The target is the flagellar assembly factor FliW from Nautilia.

Target sequence: MKFKVKKPIPGFENVEEVELSKVDDTIAVLKDGEGRVLFSLINPFALREYSFDVPSDVKALLNINENSKIEVYNNIVMKEPVTESIVNFKAPFLFNLDNQTCAQVILENETFEKMGEFLN

Starting nanobody, numbered sequentially like the target: EVQLVESGGGVVQPGGSLRLSCVASRIISSYSVFAWYRQTPGNQRDWLATIVSEENTNYADSVKGRFTVSRDNAKNTVYLQMNSLRPEDTALYYCRDSILGYWGQGTLVTVSS

A model of the two together, with the target as the first chain:
């Protein structure tokens, strides 16, 4: 599914459209308009407690309201072994499925964590 | 306006079971993420479980193996099955829409002999 980027993605500021390709309910891949992989993505809610307030500017950019269908994915840097992979809880991607828009949010009180903390 | 209404709380003996329900006032989509929390007086709400999908769930260590979260999107309902209940499970139990941030009013569970 393709989404219009409403806020420049750090490191990929020239990318205005992305494709979210879901592998399953947990893993996805984010691609640019030419099919190049930008990020491996993981659903952060599957890993641990996770919540945040969506900043008001992002709510406006994505037209988020109480009825919006929003998906959230976070970058994961895959490493060998998989327990050393790094999950970026600081910068979730929000995808509004109602209007095909997306943006990345920066959370001041979040951090990067190893995948091994969530694999038992 | 979204409302979440928990029910199924009550008094149960140690080792007993309860099933909590959380009913949303609007249609739950497959994209909705729900969580269960509990709170004792004077303390912060403790996270218990999250459900992303019927096959994608996550639990706090304190309840893993005893509690099971599930959902029935056709009924706009999320469930928490609580087994092997202990006196320390006595609390007010809340459901939450994890993405949009809405909370229910809570349902009381008392585990006492």
């Amino acid at each position: 599914m393709k989404f219009k980027v409403k806020k420049p993605i750090p490191g990929f500021e020239n990318v205005e459209e992305v494709e979210l390709s879901k592998v399953d309910d947990t893993i996805a891949v984010l691609k640019d308009g030419e099919g190049r992989v930008l990020f491996s993505l993981i659903n952060p809610f599957a890993l641990r407690e996770y919540s945040f307030d969506v900043p008001s500017d992002v709510k406006a950019l994505l037209n988020i309201n109480e009825n919006s269908k929003i998906e959230v994915y976070n970058n994961i840097v895959m490493k060998e072994p998989v327990t050393e992979s790094i999950v970026n809880f600081k910068a979730p991607f929000l995808f509004n499925l109602d209007n095909q828009t997306c943006a990345q949010v920066i959370l001041e009180n979040e951090t990067f964590e190893k995948m091994g903390e969530f694999l038992n | 306006e979204v409302q979440l209404v928990e029910s199924g709380g009550g008094v149960v003996q140690p080792g007993g079971s309860l099933r909590l329900s959380c009913v949303a006032s609007r249609i739950i989509s497959s994209y909705s993420v729900f969580a269960w929390y509990r709170q004792t007086p004077g303390n912060q709400r403790d996270w218990l479980a999250t459900i992303v999908s019927e096959e994608n769930t996550n639990y706090a260590d304190s309840v893993k193996g005893r509690f099971t979260v599930s959902r029935d999107n056709a009924k706009n309902t999320v469930y928490l099955q609580m087994n092997s209940l202990r006196p320390e499970d006595t609390a007010l139990y809340y459901c939450r829409d994890s993405i949009l941030g809405y909370w229910g009013q809570g349902t009381l569970v008392t585990v006492s002999s």

All structures here are predicted, and every verdict on binding is computed from them rather than measured.

## Variant 1: T50Y and N56G

Q: In the binder's CDR2, T50 grazes target F45 and N56 hydrogen-bonds to target T26. How do T50Y and N56G rate as changes to binding?

A: Very harmful, by prediction. The variant cannot be placed reliably on the target. Tyrosine may crowd the interface, and glycine has no side chain to bond with T26, but either mutation could be responsible.

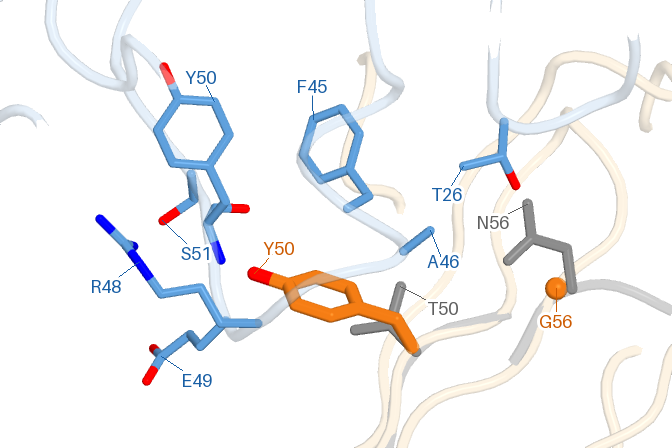
T50Y and N56G overlaid on the earlier pose near target T26 and F45, with old side chains gray, new ones orange and target residues blue. Throughout, dashed lines are the polar contacts of just the one model drawn; the discussion ignores those that don't recur across predictions.

## Variant 2: R26K and V33L

Q: In CDR1, R26 brushes target N67 and V33 rests against target F45. Do R26K and V33L damage binding?

A: They do; predicted binding suffers badly, and no dependable pose emerges. Both substitutions are conservative, though even leucine may be too long for the space beside F45.

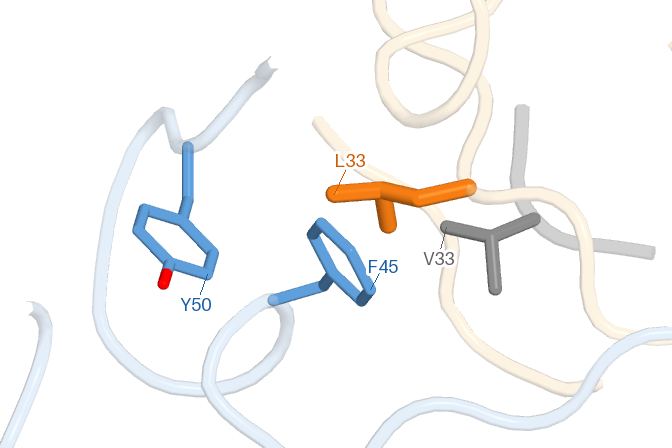
V33L with target F45 and Y50.

## Variant 3: R96T and Y102N

Q: In CDR3, R96 hydrogen-bonds to target S51 and Y102 lies against target E66. Could R96T and Y102N weaken the interaction?

A: Yes, they are predicted to weaken it, and the pose becomes uncertain. The shorter side chains probably struggle to reach the old partners.

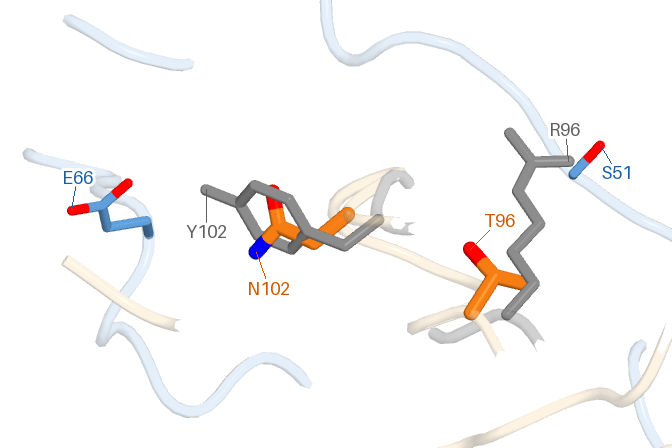
R96T and Y102N with target S51 and E66.

## Variant 4: R26L and L100Y

Q: Binder R26 grazes target N67, while L100 in CDR3 skims target I64, N65, E66 and S68. Could R26L and L100Y boost affinity?

A: No, predicted binding falls sharply, with no trustworthy pose. Losing a positive charge near an acidic surface could hurt, as could pushing a bulky ring against the target's loop.

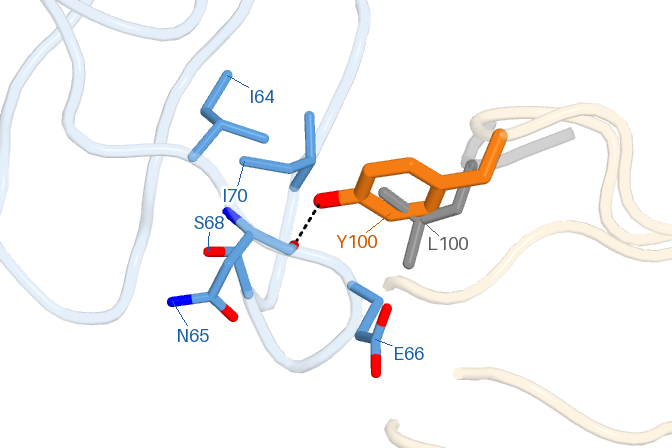
L100Y with target I64, N65, E66, S68 and I70.

## Variant 5: E55S and N58V

Q: In CDR2, E55 makes no lasting target contact and N58 hydrogen-bonds to the backbone of target L47. Do E55S and N58V disrupt association?

A: No, predicted association is strongly promoted, and this becomes the current lead. S55 grazes target D25, V58 sits against target A46, and binder N56 gains a hydrogen bond to D25, although binder E1 loses its backbone bond to target E66. Removing an acid near D25 and adding a nonpolar contact could both help.

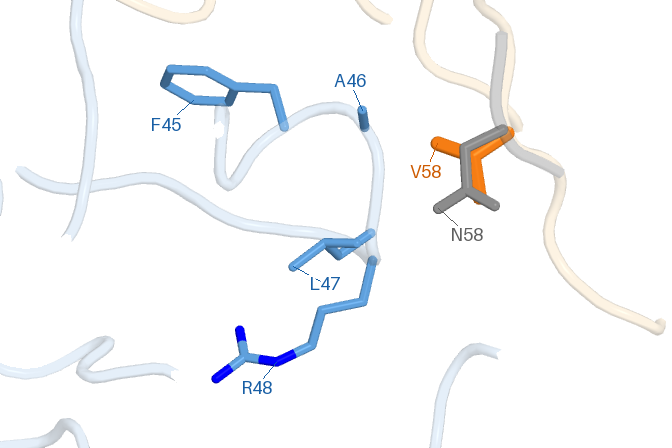
N58V with target F45, A46, L47 and R48.

## Variant 6: N56D

Q: In the current lead, N56 lies against target D25 and hydrogen-bonds to both it and T26. How does N56D rate?

A: Very harmful to predicted binding. D56 only brushes target T26 and A46, and binder S53 also loses its bond to D25. New contacts from binder E1 and R26 to target E66 and N67 do not compensate. Aspartate lacks asparagine's hydrogen-bond donor and probably repels D25.

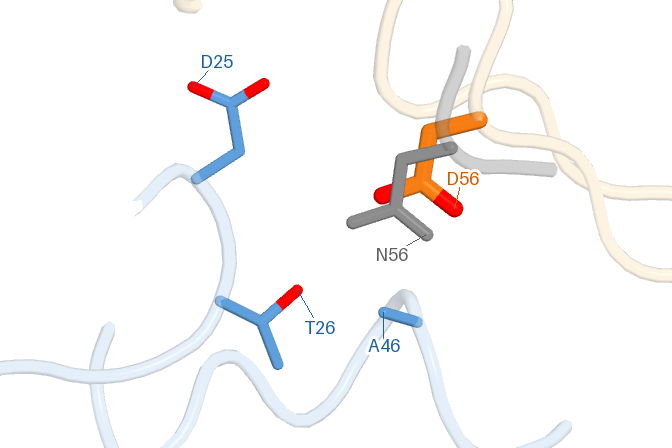
N56D with target D25, T26 and A46.

## Variant 7: V52P and L100F

Q: V52 in CDR2 nestles against target F45 and A46, and binder L100 now leans on target E66. Do V52P and L100F damage binding?

A: They do; predicted binding suffers. P52 keeps F45 but loses A46, while F100 meets target I64. Binder S98 gains a backbone bond with target F52, but S53 and N56 lose their bonds to D25, and Y102 leaves E66. Proline may distort CDR2, though its effect is not isolated.

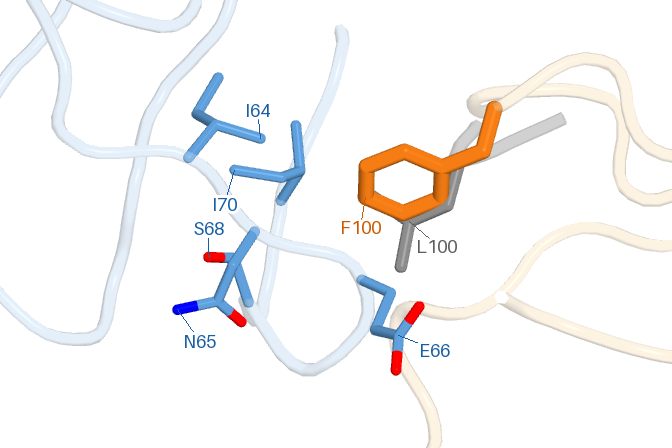
L100F with target I64, N65, E66, S68 and I70.

## Variant 8: V33W and S53P

Q: Binder V33 contacts target F45, and S53 in CDR2 hydrogen-bonds to target D25. Could V33W and S53P weaken the interaction?

A: Yes, they are expected to weaken it greatly, and no convincing pose is found. Proline removes the bonding hydroxyl, and tryptophan may overfill the space by F45. Both variants that enlarge V33 fare badly, but each carries a second mutation.

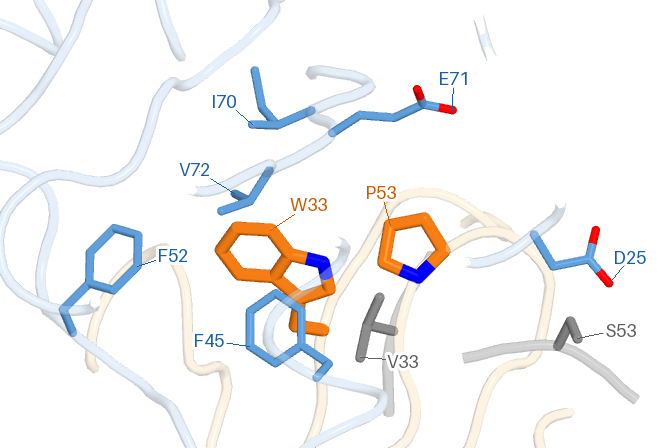
V33W and S53P with nearby target residues including D25 and F45.

## Variant 9: S32D

Q: S32 in CDR1 has no persistent contact with the target. Could S32D boost affinity?

A: Yes, it is predicted to boost binding, and it joins the current lead. D32 makes no persistent contact either, so the contacts leave the gain unexplained. An effect on the shape of CDR1 is one possibility.

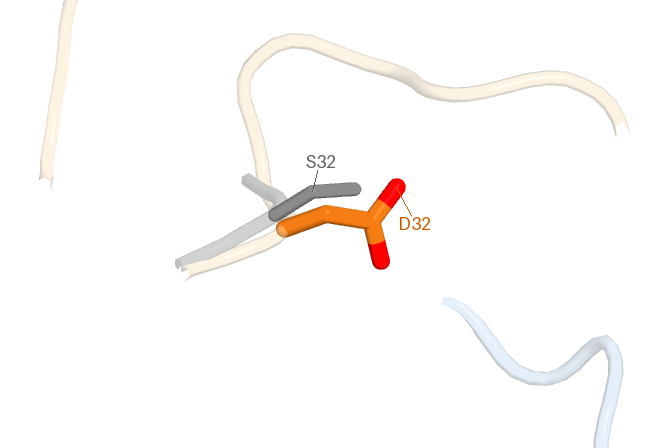
S32D, with no target residue near enough to draw.

## Variant 10: V58I and S98T

Q: Binder V58 sits against target A46, and S98 in CDR3 against target F45. Do V58I and S98T disrupt association?

A: No, predicted association improves, and both are carried into the current lead. I58 reaches target R48 as well as A46, and T98 stays on F45. Framework residues Y37 and W47 lose packing with target E49 and R48, respectively. Each mutation adds a methyl group that may fill space better, but their shares cannot be separated.

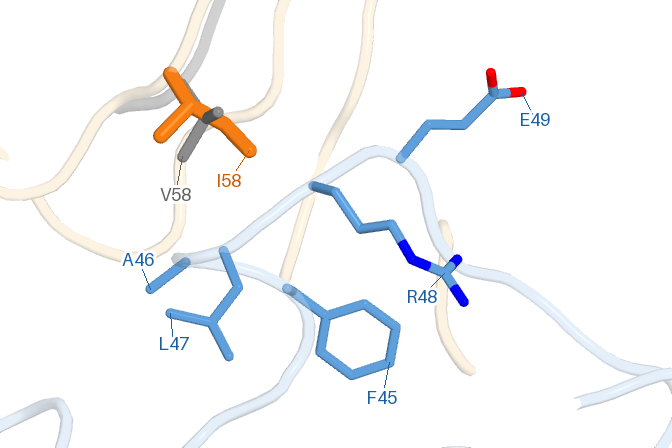
V58I with target F45, A46, L47, R48 and E49.

## Variant 11: R26Y

Q: Binder R26 now lightly touches target E66 and N67. How does R26Y rate?

A: Very harmful, as modelled. Y26 grazes target N67 and K69. Elsewhere, K69 gains a hydrogen bond from the backbone of binder I27 and a salt bridge with binder D32, and Y102 bonds to the E66 backbone. These gains do not explain the decline. Arginine's charge near E66 may matter, although the variant with lysine here also did poorly, alongside V33L.

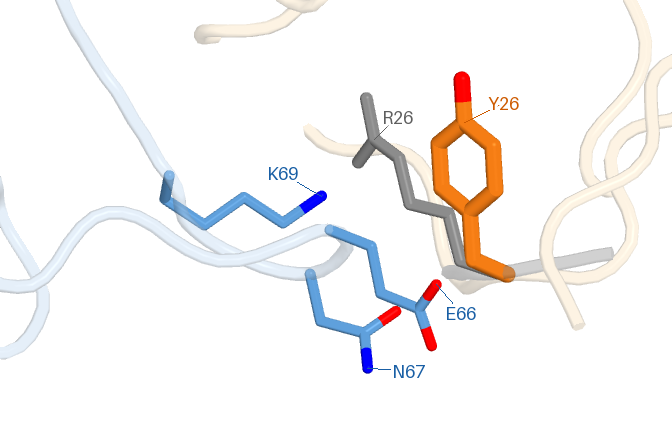
R26Y with target E66, N67 and K69.

## Variant 12: R96V and L100Y

Q: Binder R96 hydrogen-bonds to target S51, and L100 skims target I64, N65, E66, S68 and I70. Do R96V and L100Y damage binding?

A: They do; predicted binding suffers severely, and the binder has no reliable placement. Valine cannot make arginine's hydrogen bond, and tyrosine may again fit poorly at 100. Either could account for the result.

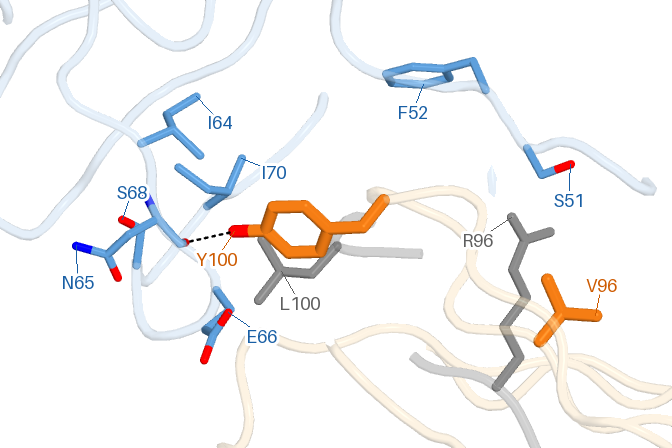
R96V and L100Y with surrounding target residues including S51, I64 and E66.

## Variant 13: S55P and Y102F

Q: Binder S55 brushes target D25, and Y102 rests on target E66. Could S55P and Y102F weaken the interaction?

A: Yes, a large weakening is predicted, and the pose is left in doubt. Proline may bend CDR2 away from D25, while phenylalanine lacks a hydroxyl that may suit the polar surroundings of E66.

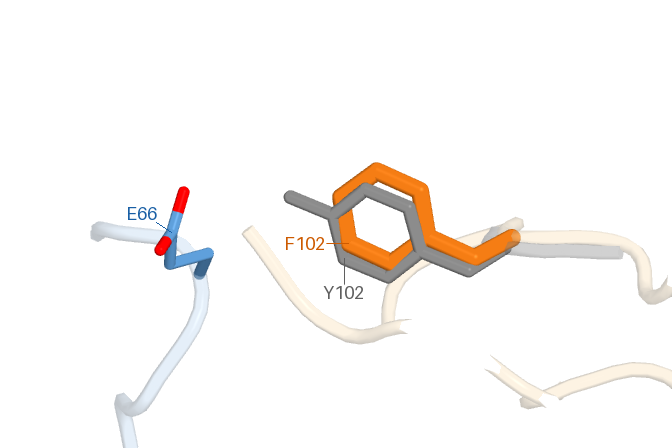
Y102F overlaid on the earlier pose beside target E66.

## Variant 14: S55D

Q: Binder S55 makes only glancing contact with target D25. Could S55D boost affinity?

A: No, it is predicted to reduce binding. D55 holds no lasting contact, just like the original E55. Both are acids, which suggests that repulsion from D25 favors a neutral residue here.

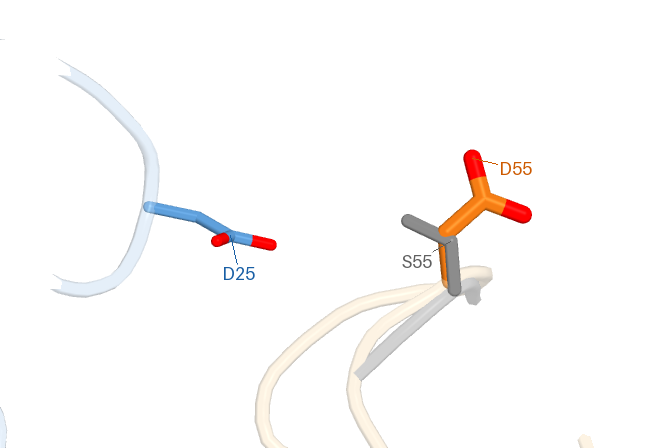
S55D with target D25.

## Variant 15: L100F

Q: Binder L100 lies loosely along target I64, N65, E66, S68 and I70. Does L100F alone disrupt association?

A: Yes, predicted association weakens. F100 presses against E66, S68 and I70, and binder Y37 regains packing with target E49, so the contacts do not account for the loss. Every variant with an aromatic ring at 100 does worse, hinting that leucine's smaller shape fits better.

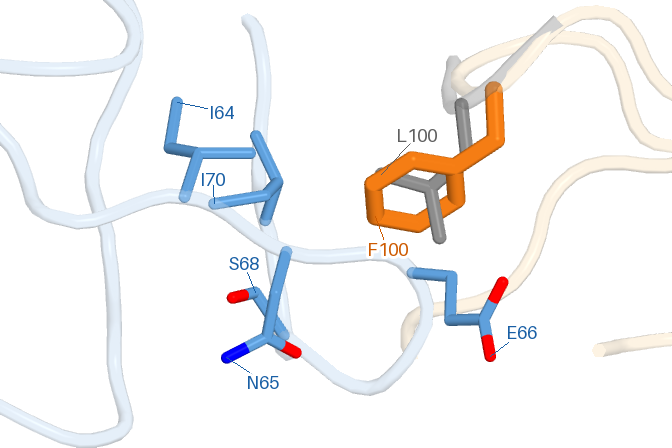
L100F with target I64, N65, E66, S68 and I70.

## Variant 16: I58N

Q: Binder I58 lies against target A46 and R48. How does I58N, a return to the starting residue, rate?

A: Very harmful, according to the prediction. N58 recovers the hydrogen bond to the L47 backbone but gives up that packing, and binder Y37 loses its bond to target E49. This single mutation suggests that nonpolar contact at 58 is worth more than the hydrogen bond, perhaps because burying an amide costs it its bonds to water.

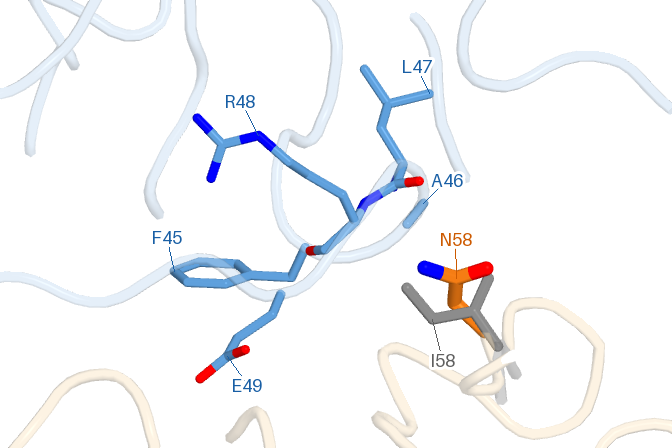
I58N with target F45, A46, L47, R48 and E49.

## Variant 17: I99N and Y102K

Q: I99 in CDR3 fits against target F45, I70 and V72, and binder Y102 against target E66. Do I99N and Y102K damage binding?

A: They do; predicted binding drops steeply, and no credible pose remains. Asparagine is probably a poor match for that hydrophobic patch. Lysine could in principle pair with E66, but any such benefit is not apparent in this combination.

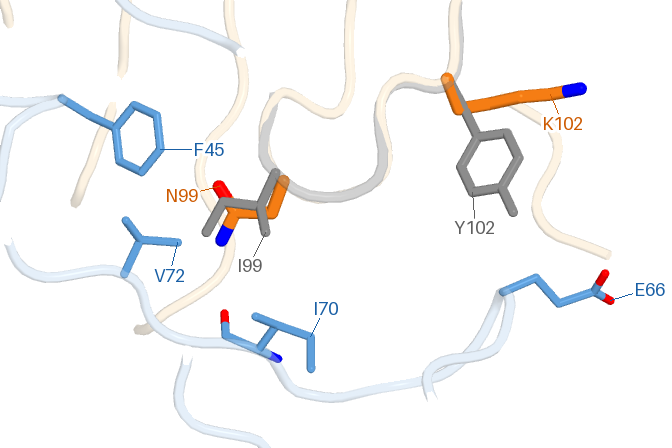
I99N and Y102K overlaid on the earlier pose with target F45, E66, I70 and V72.

## The resulting design

The best design overall is variant 10, which differs from the start by S32D, E55S, N58I and S98T. Its predicted binding is much better than the starting nanobody's, and its interface is modelled with confidence.

Final sequence: EVQLVESGGGVVQPGGSLRLSCVASRIISSYDVFAWYRQTPGNQRDWLATIVSESNTIYADSVKGRFTVSRDNAKNTVYLQMNSLRPEDTALYYCRDTILGYWGQGTLVTVSS

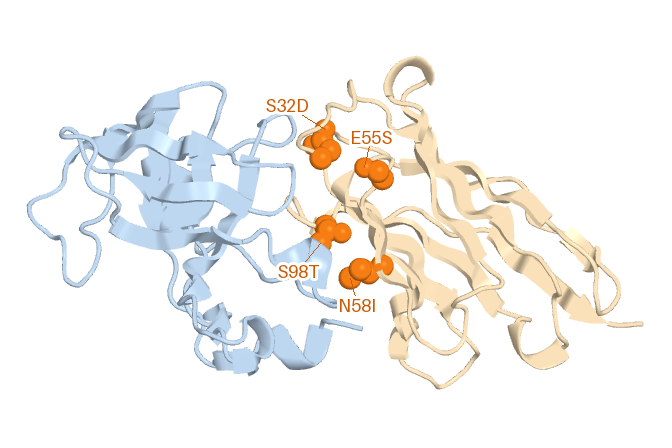
The final complex, with the target pale blue, the binder pale orange and side chains that differ from the start as orange spheres.

## What FliW wants from a binder

The predictions favor compact, largely nonpolar side chains around target F45. Binder V33, V52, T98 and I99 all meet it, with I99 extending to I70 and V72. Beside target A46 and R48, position 58 does best with a branched hydrophobic residue such as isoleucine.

Near target D25 and T26, the predictions favor neutral polar residues: S53 and N56 for hydrogen bonds, and serine at 55. The lead also keeps binder R96 bonded to target S51, Y37 and W47 at target E49, Y31 against target E71 and L97, and E1, V2 and Y102 at target E66. Aspartate at binder position 32 is favored for reasons that remain unclear.

Single mutations argue against acids at binder positions 55 and 56, asparagine at 58, tyrosine at 26 and phenylalanine at 100. Paired mutations give weaker grounds for avoiding prolines in CDR2, larger residues at 33 or 50, and replacements of R96, I99 or Y102. Extra contacts alone do not ensure better predicted binding.